Substitutions in a minibinder against TonB

The target is the energy transducer TonB from an unclassified Rhodoferax, possibly a single domain of it: MSAKGTTLPSSQADYLSNPPPPYPPLSLRLNEQGKVVVRVLIGKDGLALDGNIAQSSGFDRLDRAALKAVMAWRYVPGTVDGQARDMWFDVPVHFKPPR

The starting design is a helical minibinder of 94 residues: SSLSPEDQALIAELARAAEGLEEPEEQAEALREALAEEGDSIADLFRLYAKMEGTEAPVEKFLREMEGNPEEVDRLFLENVADITFVLKERANQ

The predicted pose of the binder on its target:
């Protein structure tokens, strides 16, 4: 058994199709931007089972967009001693207006 | 951004009008009809939405900049109607 027998979930594997959240259109017009951290429970099957905002951007519109996207994504599940387990994972989402 | 009793009544009516609708186009149609029944405009809805979101000043500035351009206001309404509907329903349940 490895000393680091726990692996975290991932949203980043190349075979996952995890589009970034769409920028809320009114947020673009109002120049709202920032970082959201979504705390999500990733099931053993790679689906989001639950989620909440761990760190707000300061803008409810951005927070809602991030949560909706993260809850719809697919994940590589986390493991404990090589076995997939339901695991909480923090997902950062950045909203930065295009140039 | 305190909501008046009149604001709360309008929120409830708009939330009821969009109840059970999930498609943006259907939500937009229902909200337009309910606003018309109340004698309110899409701009009035944006002001209400801004109160609920705490973004009154920037939204009022935006609406003034859009004065005389009702097509652009309508386009932005369609683009944002899903979130507007969500916020209306959330607030109506409080």

The site on TonB combines nonpolar P25, L26 and L30 with basic R29, R61 and R64 and acidic E32 and D60. The binder initially forms salt bridges to these arginines through E53, E72 and D83, while its Y49, F62 and N80 lie against target L26. All structures and binding effects here are computed predictions, not experimental measurements. Each candidate is made from the best design so far, called the parent.

Together, Y49M, L76V and V87P in the binder are expected to lower affinity sharply. The parent's Y49, on helix 3, touches target L26 and hydrogen bonds to R61, while on helix 5, L76 meets target R29 and V87 grazes target R64. The candidate cannot be placed reliably. Methionine cannot replace the tyrosine hydroxyl, and proline may distort the helix.

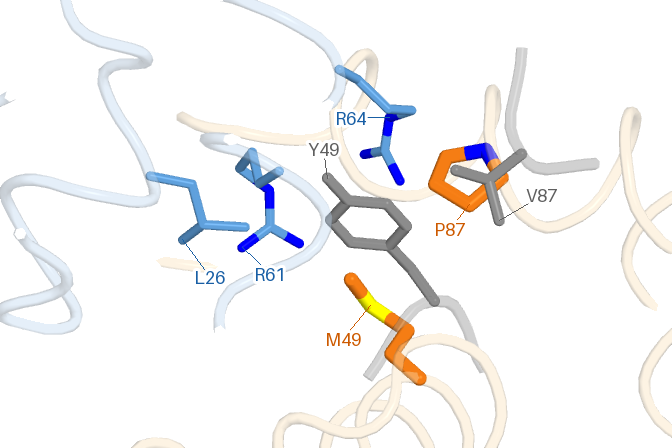
Binder Y49M and V87P beside target L26, R61 and R64, with old side chains gray, new ones orange and target residues blue. These views use one predicted model apiece and draw its polar contacts as dashes; the text goes by what most predictions agree on, which may be fewer bonds.

The Y49W, E53F, T55I candidate is predicted to lose much of its affinity. Its binding mode is uncertain, but phenylalanine cannot keep the salt bridges from binder E53 to target R61 and R64. That is one plausible cause among three simultaneous changes.

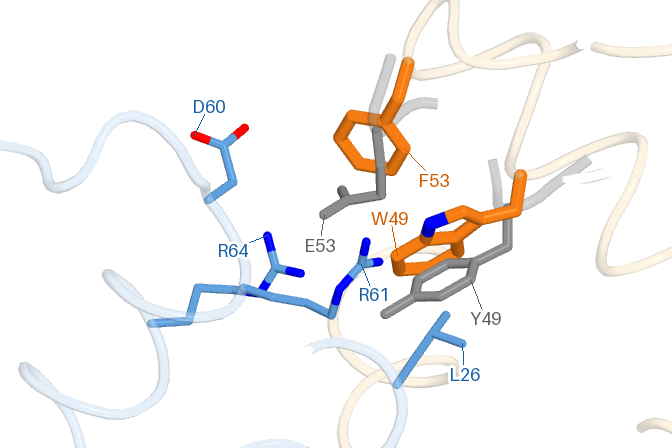
E53F and Y49W, overlaid on the parent's pose, with target L26, D60, R61 and R64.

T55R, P58M and E79L make the design bind far worse in the prediction, with no dependable pose. In the parent, T55 on helix 4 brushes target E32 and R61, P58 brushes target L30, and E79 rests on target P25. An arginine at 55 may be repelled by R61.

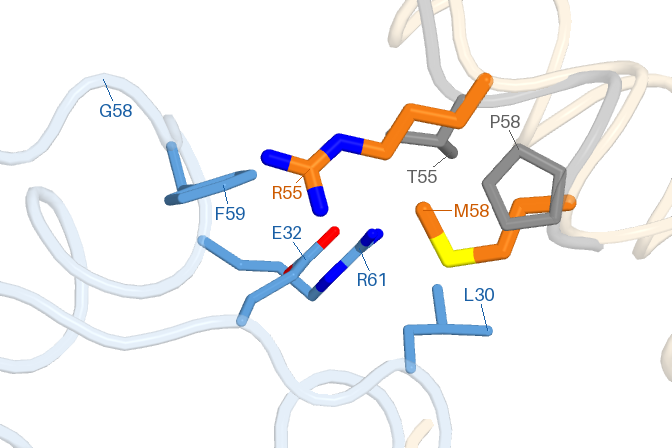
T55R and P58M, overlaid on the parent's pose, with target L30, E32, G58, F59 and R61.

Q8R, T55E and R64E, placed in the parent, shift predicted binding favorably. Binder positions 8 and 64 make no lasting target contact before or after. E55 gains a salt bridge to target R61, despite the like charge of target E32 nearby, and binder D83 now also leans on R61. The bridge is the likeliest explanation, though it is not isolated here. All three substitutions carry forward.

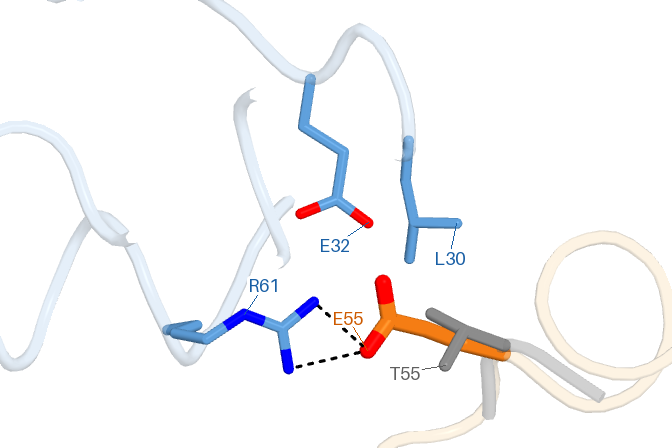
T55E with target L30, E32 and R61.

With F62V, E79D and V87I, computed affinity is much lower than the new parent's. Binder F62 by now lies against target R29, as does the valine replacing it. D79 keeps the contact with target P25, and I87 meets target R64 more fully than valine did. These contacts do not explain the loss.

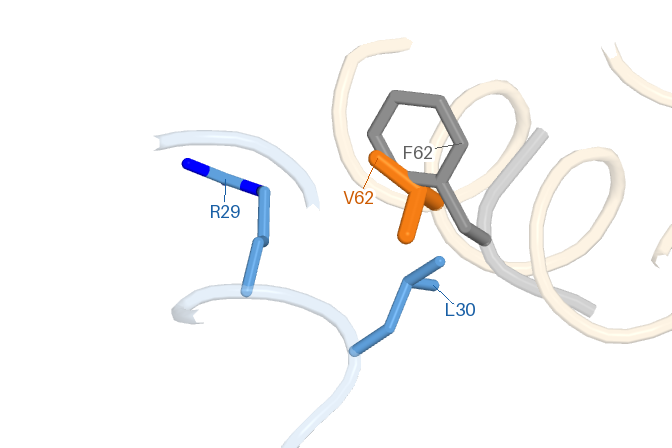
F62V with target R29 and L30.

For the binder carrying Y49W alone, modelled association is strongly disfavored. Tyrosine fits against target L26 and R61 and hydrogen bonds to the latter, whereas tryptophan yields no trustworthy pose. Being aromatic is apparently not enough: the larger ring may not fit, or the hydroxyl may be needed.

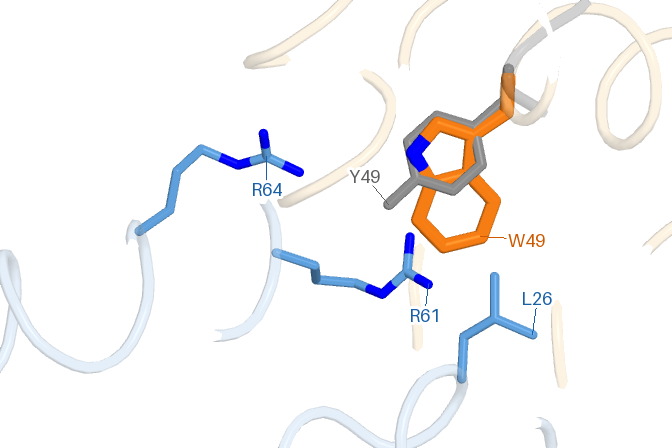
Y49W, overlaid on the parent's pose, with target L26, R61 and R64.

E55R, E79F and F86L are expected to reduce affinity greatly. The complex is left unresolved, but reversing the charge at 55 would turn attraction to target R61 into repulsion. The other substitutions may disturb the fit of binder E79 on target P25 and binder F86 on target R64.

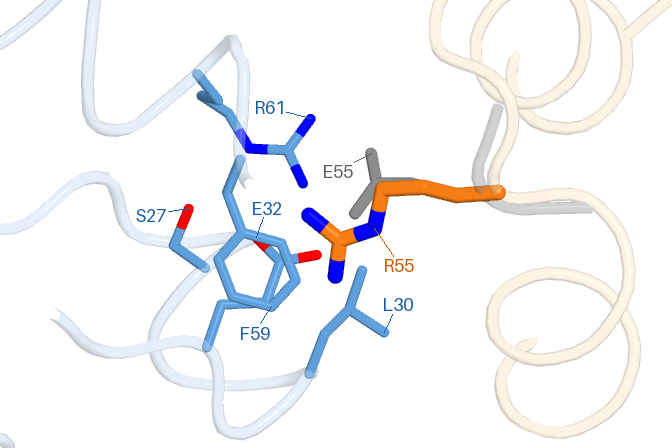
E55R, overlaid on the parent's pose, with target S27, L30, E32, F59 and R61.

The R75D, N80I, F86Y candidate is predicted to suffer a large loss of affinity and has no clear placement. The parent's R75 has no stable target contact, but its N80, on helix 5, sits against target L26 and hydrogen bonds to that residue's backbone. An isoleucine side chain cannot make this bond, which may contribute.

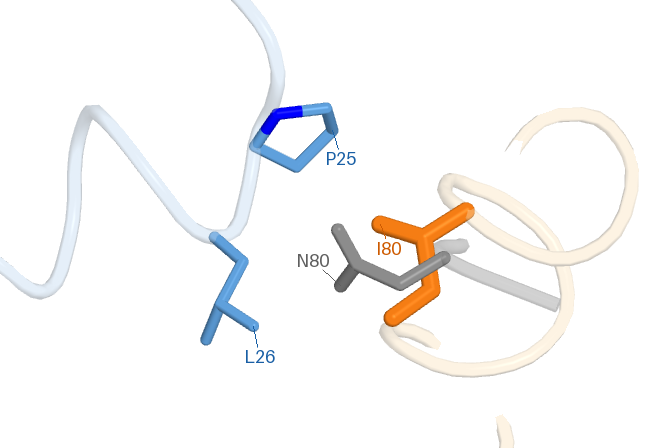
N80I with target P25 and L26.

F62L makes the design bind better in the prediction. Both side chains reach from helix 4 to target R29, so the contacts alone give no reason. Leucine may simply fit the nonpolar stem of that arginine better than a rigid ring or the shorter valine tried earlier. This candidate becomes the parent.

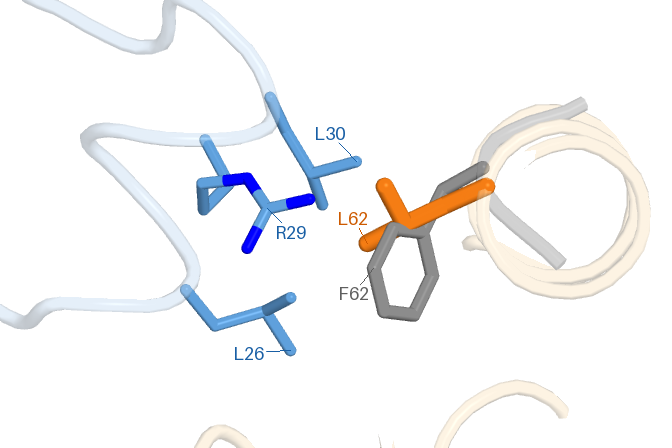
F62L with target L26, R29 and L30.

Introducing E53D, E72L and E79R shifts computed binding very unfavorably, and no pose is convincing. Aspartate keeps the charge at 53 but may fall short of target R61 and R64. Leucine at 72 cannot form the salt bridge to target R29, and arginine at 79 brings positive charge to a site already rich in it.

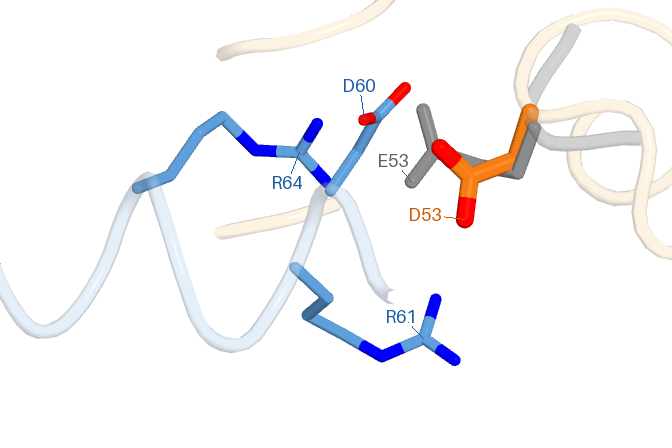
E53D, overlaid on the parent's pose, with target D60, R61 and R64.

With E55R, L62I and E72I, predicted affinity is far below the parent's. The candidate, whose placement is unclear, gives up the acids that pair with target R61 and R29. Isoleucine also branches closer to the backbone than leucine and could alter the fit at 62.

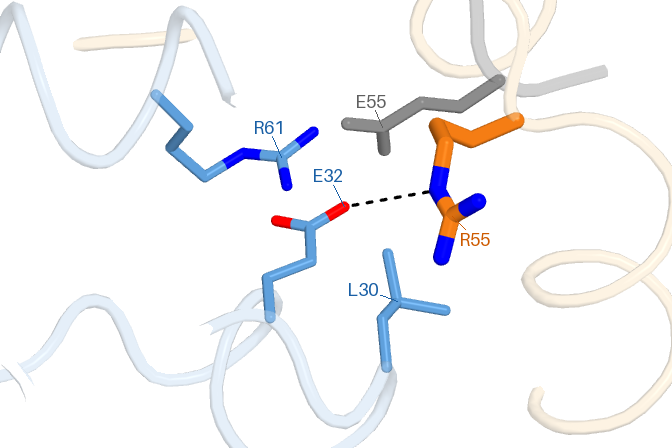
E55R with target L30, E32 and R61.

For the binder carrying Y49S, P58E and D83V, modelled association is heavily disfavored, without a reliable structure. Serine is probably too small to cover target L26 as tyrosine does, and P58E puts a charge near nonpolar target L30. Valine at 83 removes a salt bridge to target R64.

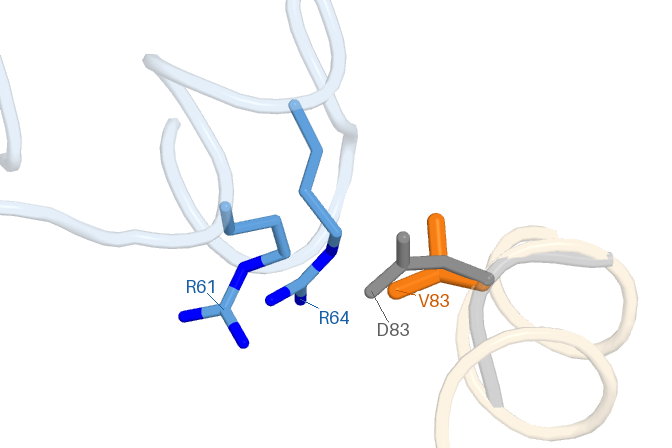
D83V, overlaid on the parent's pose, with target R61 and R64.

E55A is expected to lower affinity. Alanine holds no consistent contact with the target, so the salt bridge to target R61 disappears, as does binder D83's contact with that arginine. This single substitution suggests that the glutamate is worth more than any repulsion it meets from target E32.

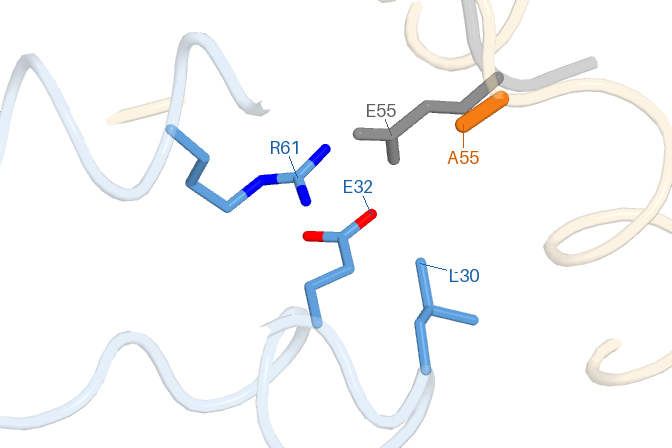
E55A with target L30, E32 and R61.

The Y49D, M66E, E79K candidate is predicted to lose a great deal of affinity, and its pose is undetermined. Aspartate replaces the ring beside nonpolar target L26 with a short, charged group, and lysine reverses the charge beside target P25. Binder M66 only skims target R29, and an acid there does not rescue the combination.

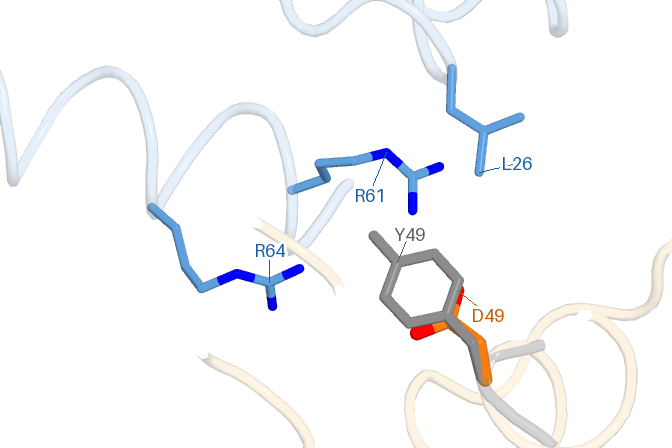
Y49D, overlaid on the parent's pose, with target L26, R61 and R64.

E55S, L62F and V87Q make computed binding much worse, leaving no well-defined complex. Serine forfeits the salt bridge to target R61, and phenylalanine undoes the earlier gain at 62. The effect of glutamine, where binder V87 lightly touched target R64, cannot be separated from these.

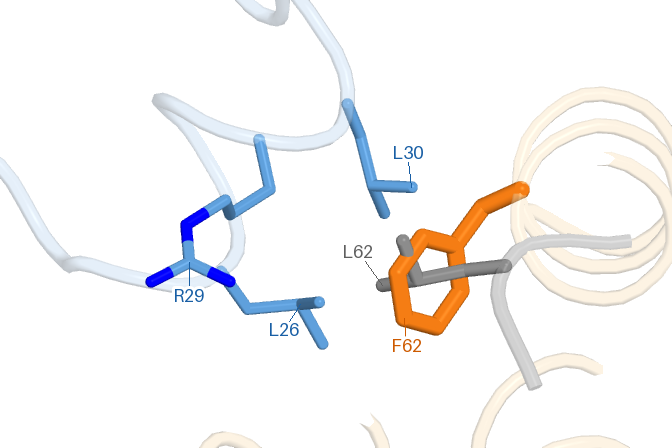
L62F with target L26, R29 and L30.

D40L, F77L and E79D, placed in the parent, shift predicted binding favorably. Neither binder position 40, in a loop, nor 77, on helix 5, engages the target steadily before or after, and D79 rests on target P25 as glutamate did. The contacts leave the gain unexplained, and no one substitution can take the credit. All three pass into the new parent.

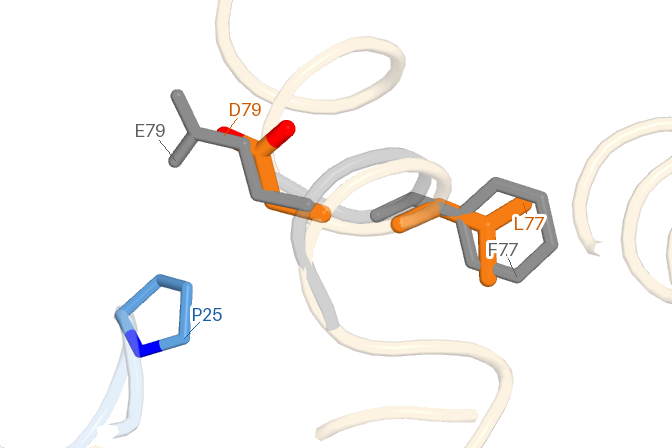
E79D and F77L with target P25.

With E55D, E72L and F86A, expected affinity is much lower. D55 still bridges to target R61, but L72 only grazes target R29, and A86 lets go of target R64. Binder N80 and D83 also lose their packing on target L26 and R61, respectively. New packing of binder Y49 on target R61 and binder L76 on target R29 apparently does not compensate.

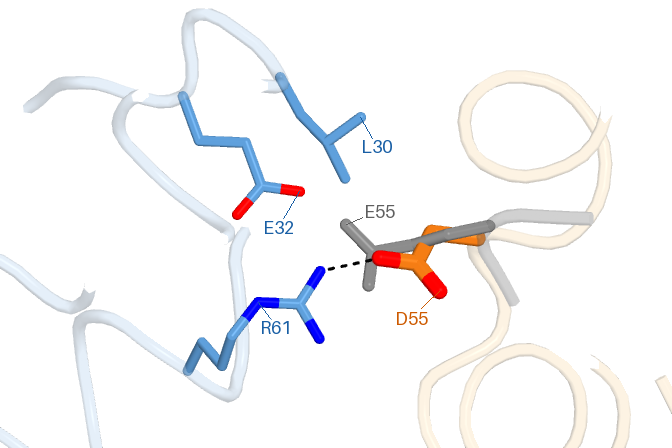
E55D with target L30, E32 and R61.

For the binder carrying N80S, modelled association is disfavored relative to the parent. Serine scarcely reaches target L26, and the hydrogen bond to its backbone is lost, although binder L76 now settles against L26. Asparagine seems to supply both the polarity and the length this spot needs.

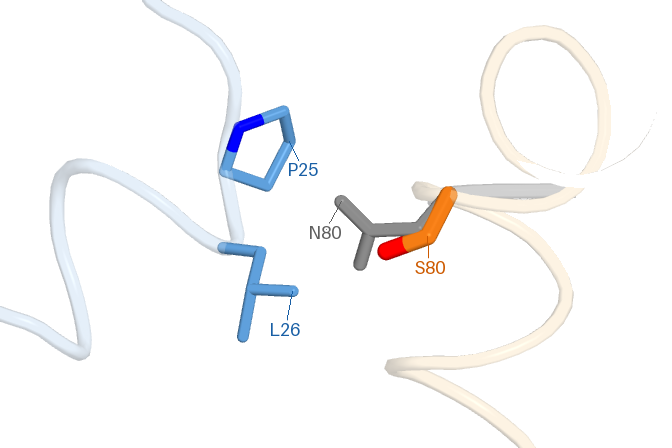
N80S with target P25 and L26.

D83A is expected to lower affinity steeply, and the candidate cannot be positioned with confidence. The parent's aspartate lies against target R61 and forms a salt bridge with target R64. Alanine lacks the carboxylate, so the loss of that charge pairing is the likely cause.

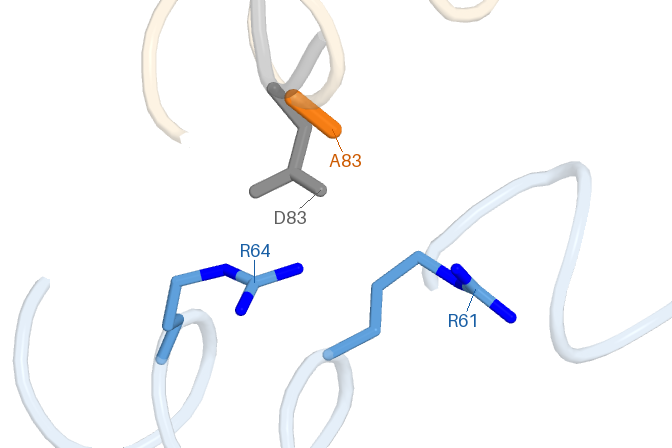
D83A, overlaid on the parent's pose, with target R61 and R64.

The best design carries Q8R, D40L, T55E, F62L, R64E, F77L and E79D. It is predicted to bind far better than the start, with a confidently modelled interface: SSLSPEDRALIAELARAAEGLEEPEEQAEALREALAEEGLSIADLFRLYAKMEGEEAPVEKLLEEMEGNPEEVDRLLLDNVADITFVLKERANQ

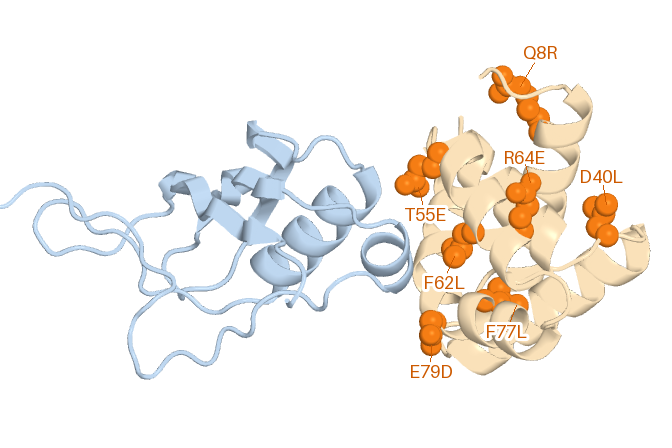
The final complex, with the target pale blue, the binder pale orange and side chains that differ from the start as orange spheres.

The predictions favor a binder that meets the target's arginines with acids: E53 for R61 and R64, E55 for R61, E72 for R29, and D83 for R64. Single substitutions support E55 and especially D83, whereas E53 and E72 change only in combinations. Nearby target acids D60 and E32 appear tolerable when these bridges form.

Around the target's nonpolar residues, the predictions favor particular shapes. Binder Y49 and N80 each combine packing on target L26 with a hydrogen bond, and leucine outperforms phenylalanine at 62, where it finally lies against target R29 and L30. Binder D79 on target P25 and binder F86 on target R64 complete the interface, though their individual value is untested. On this computed evidence, the changes to avoid are removing the bridging acids or reversing their charge, replacing the tyrosine at 49 even with a larger ring, and shortening the asparagine at 80.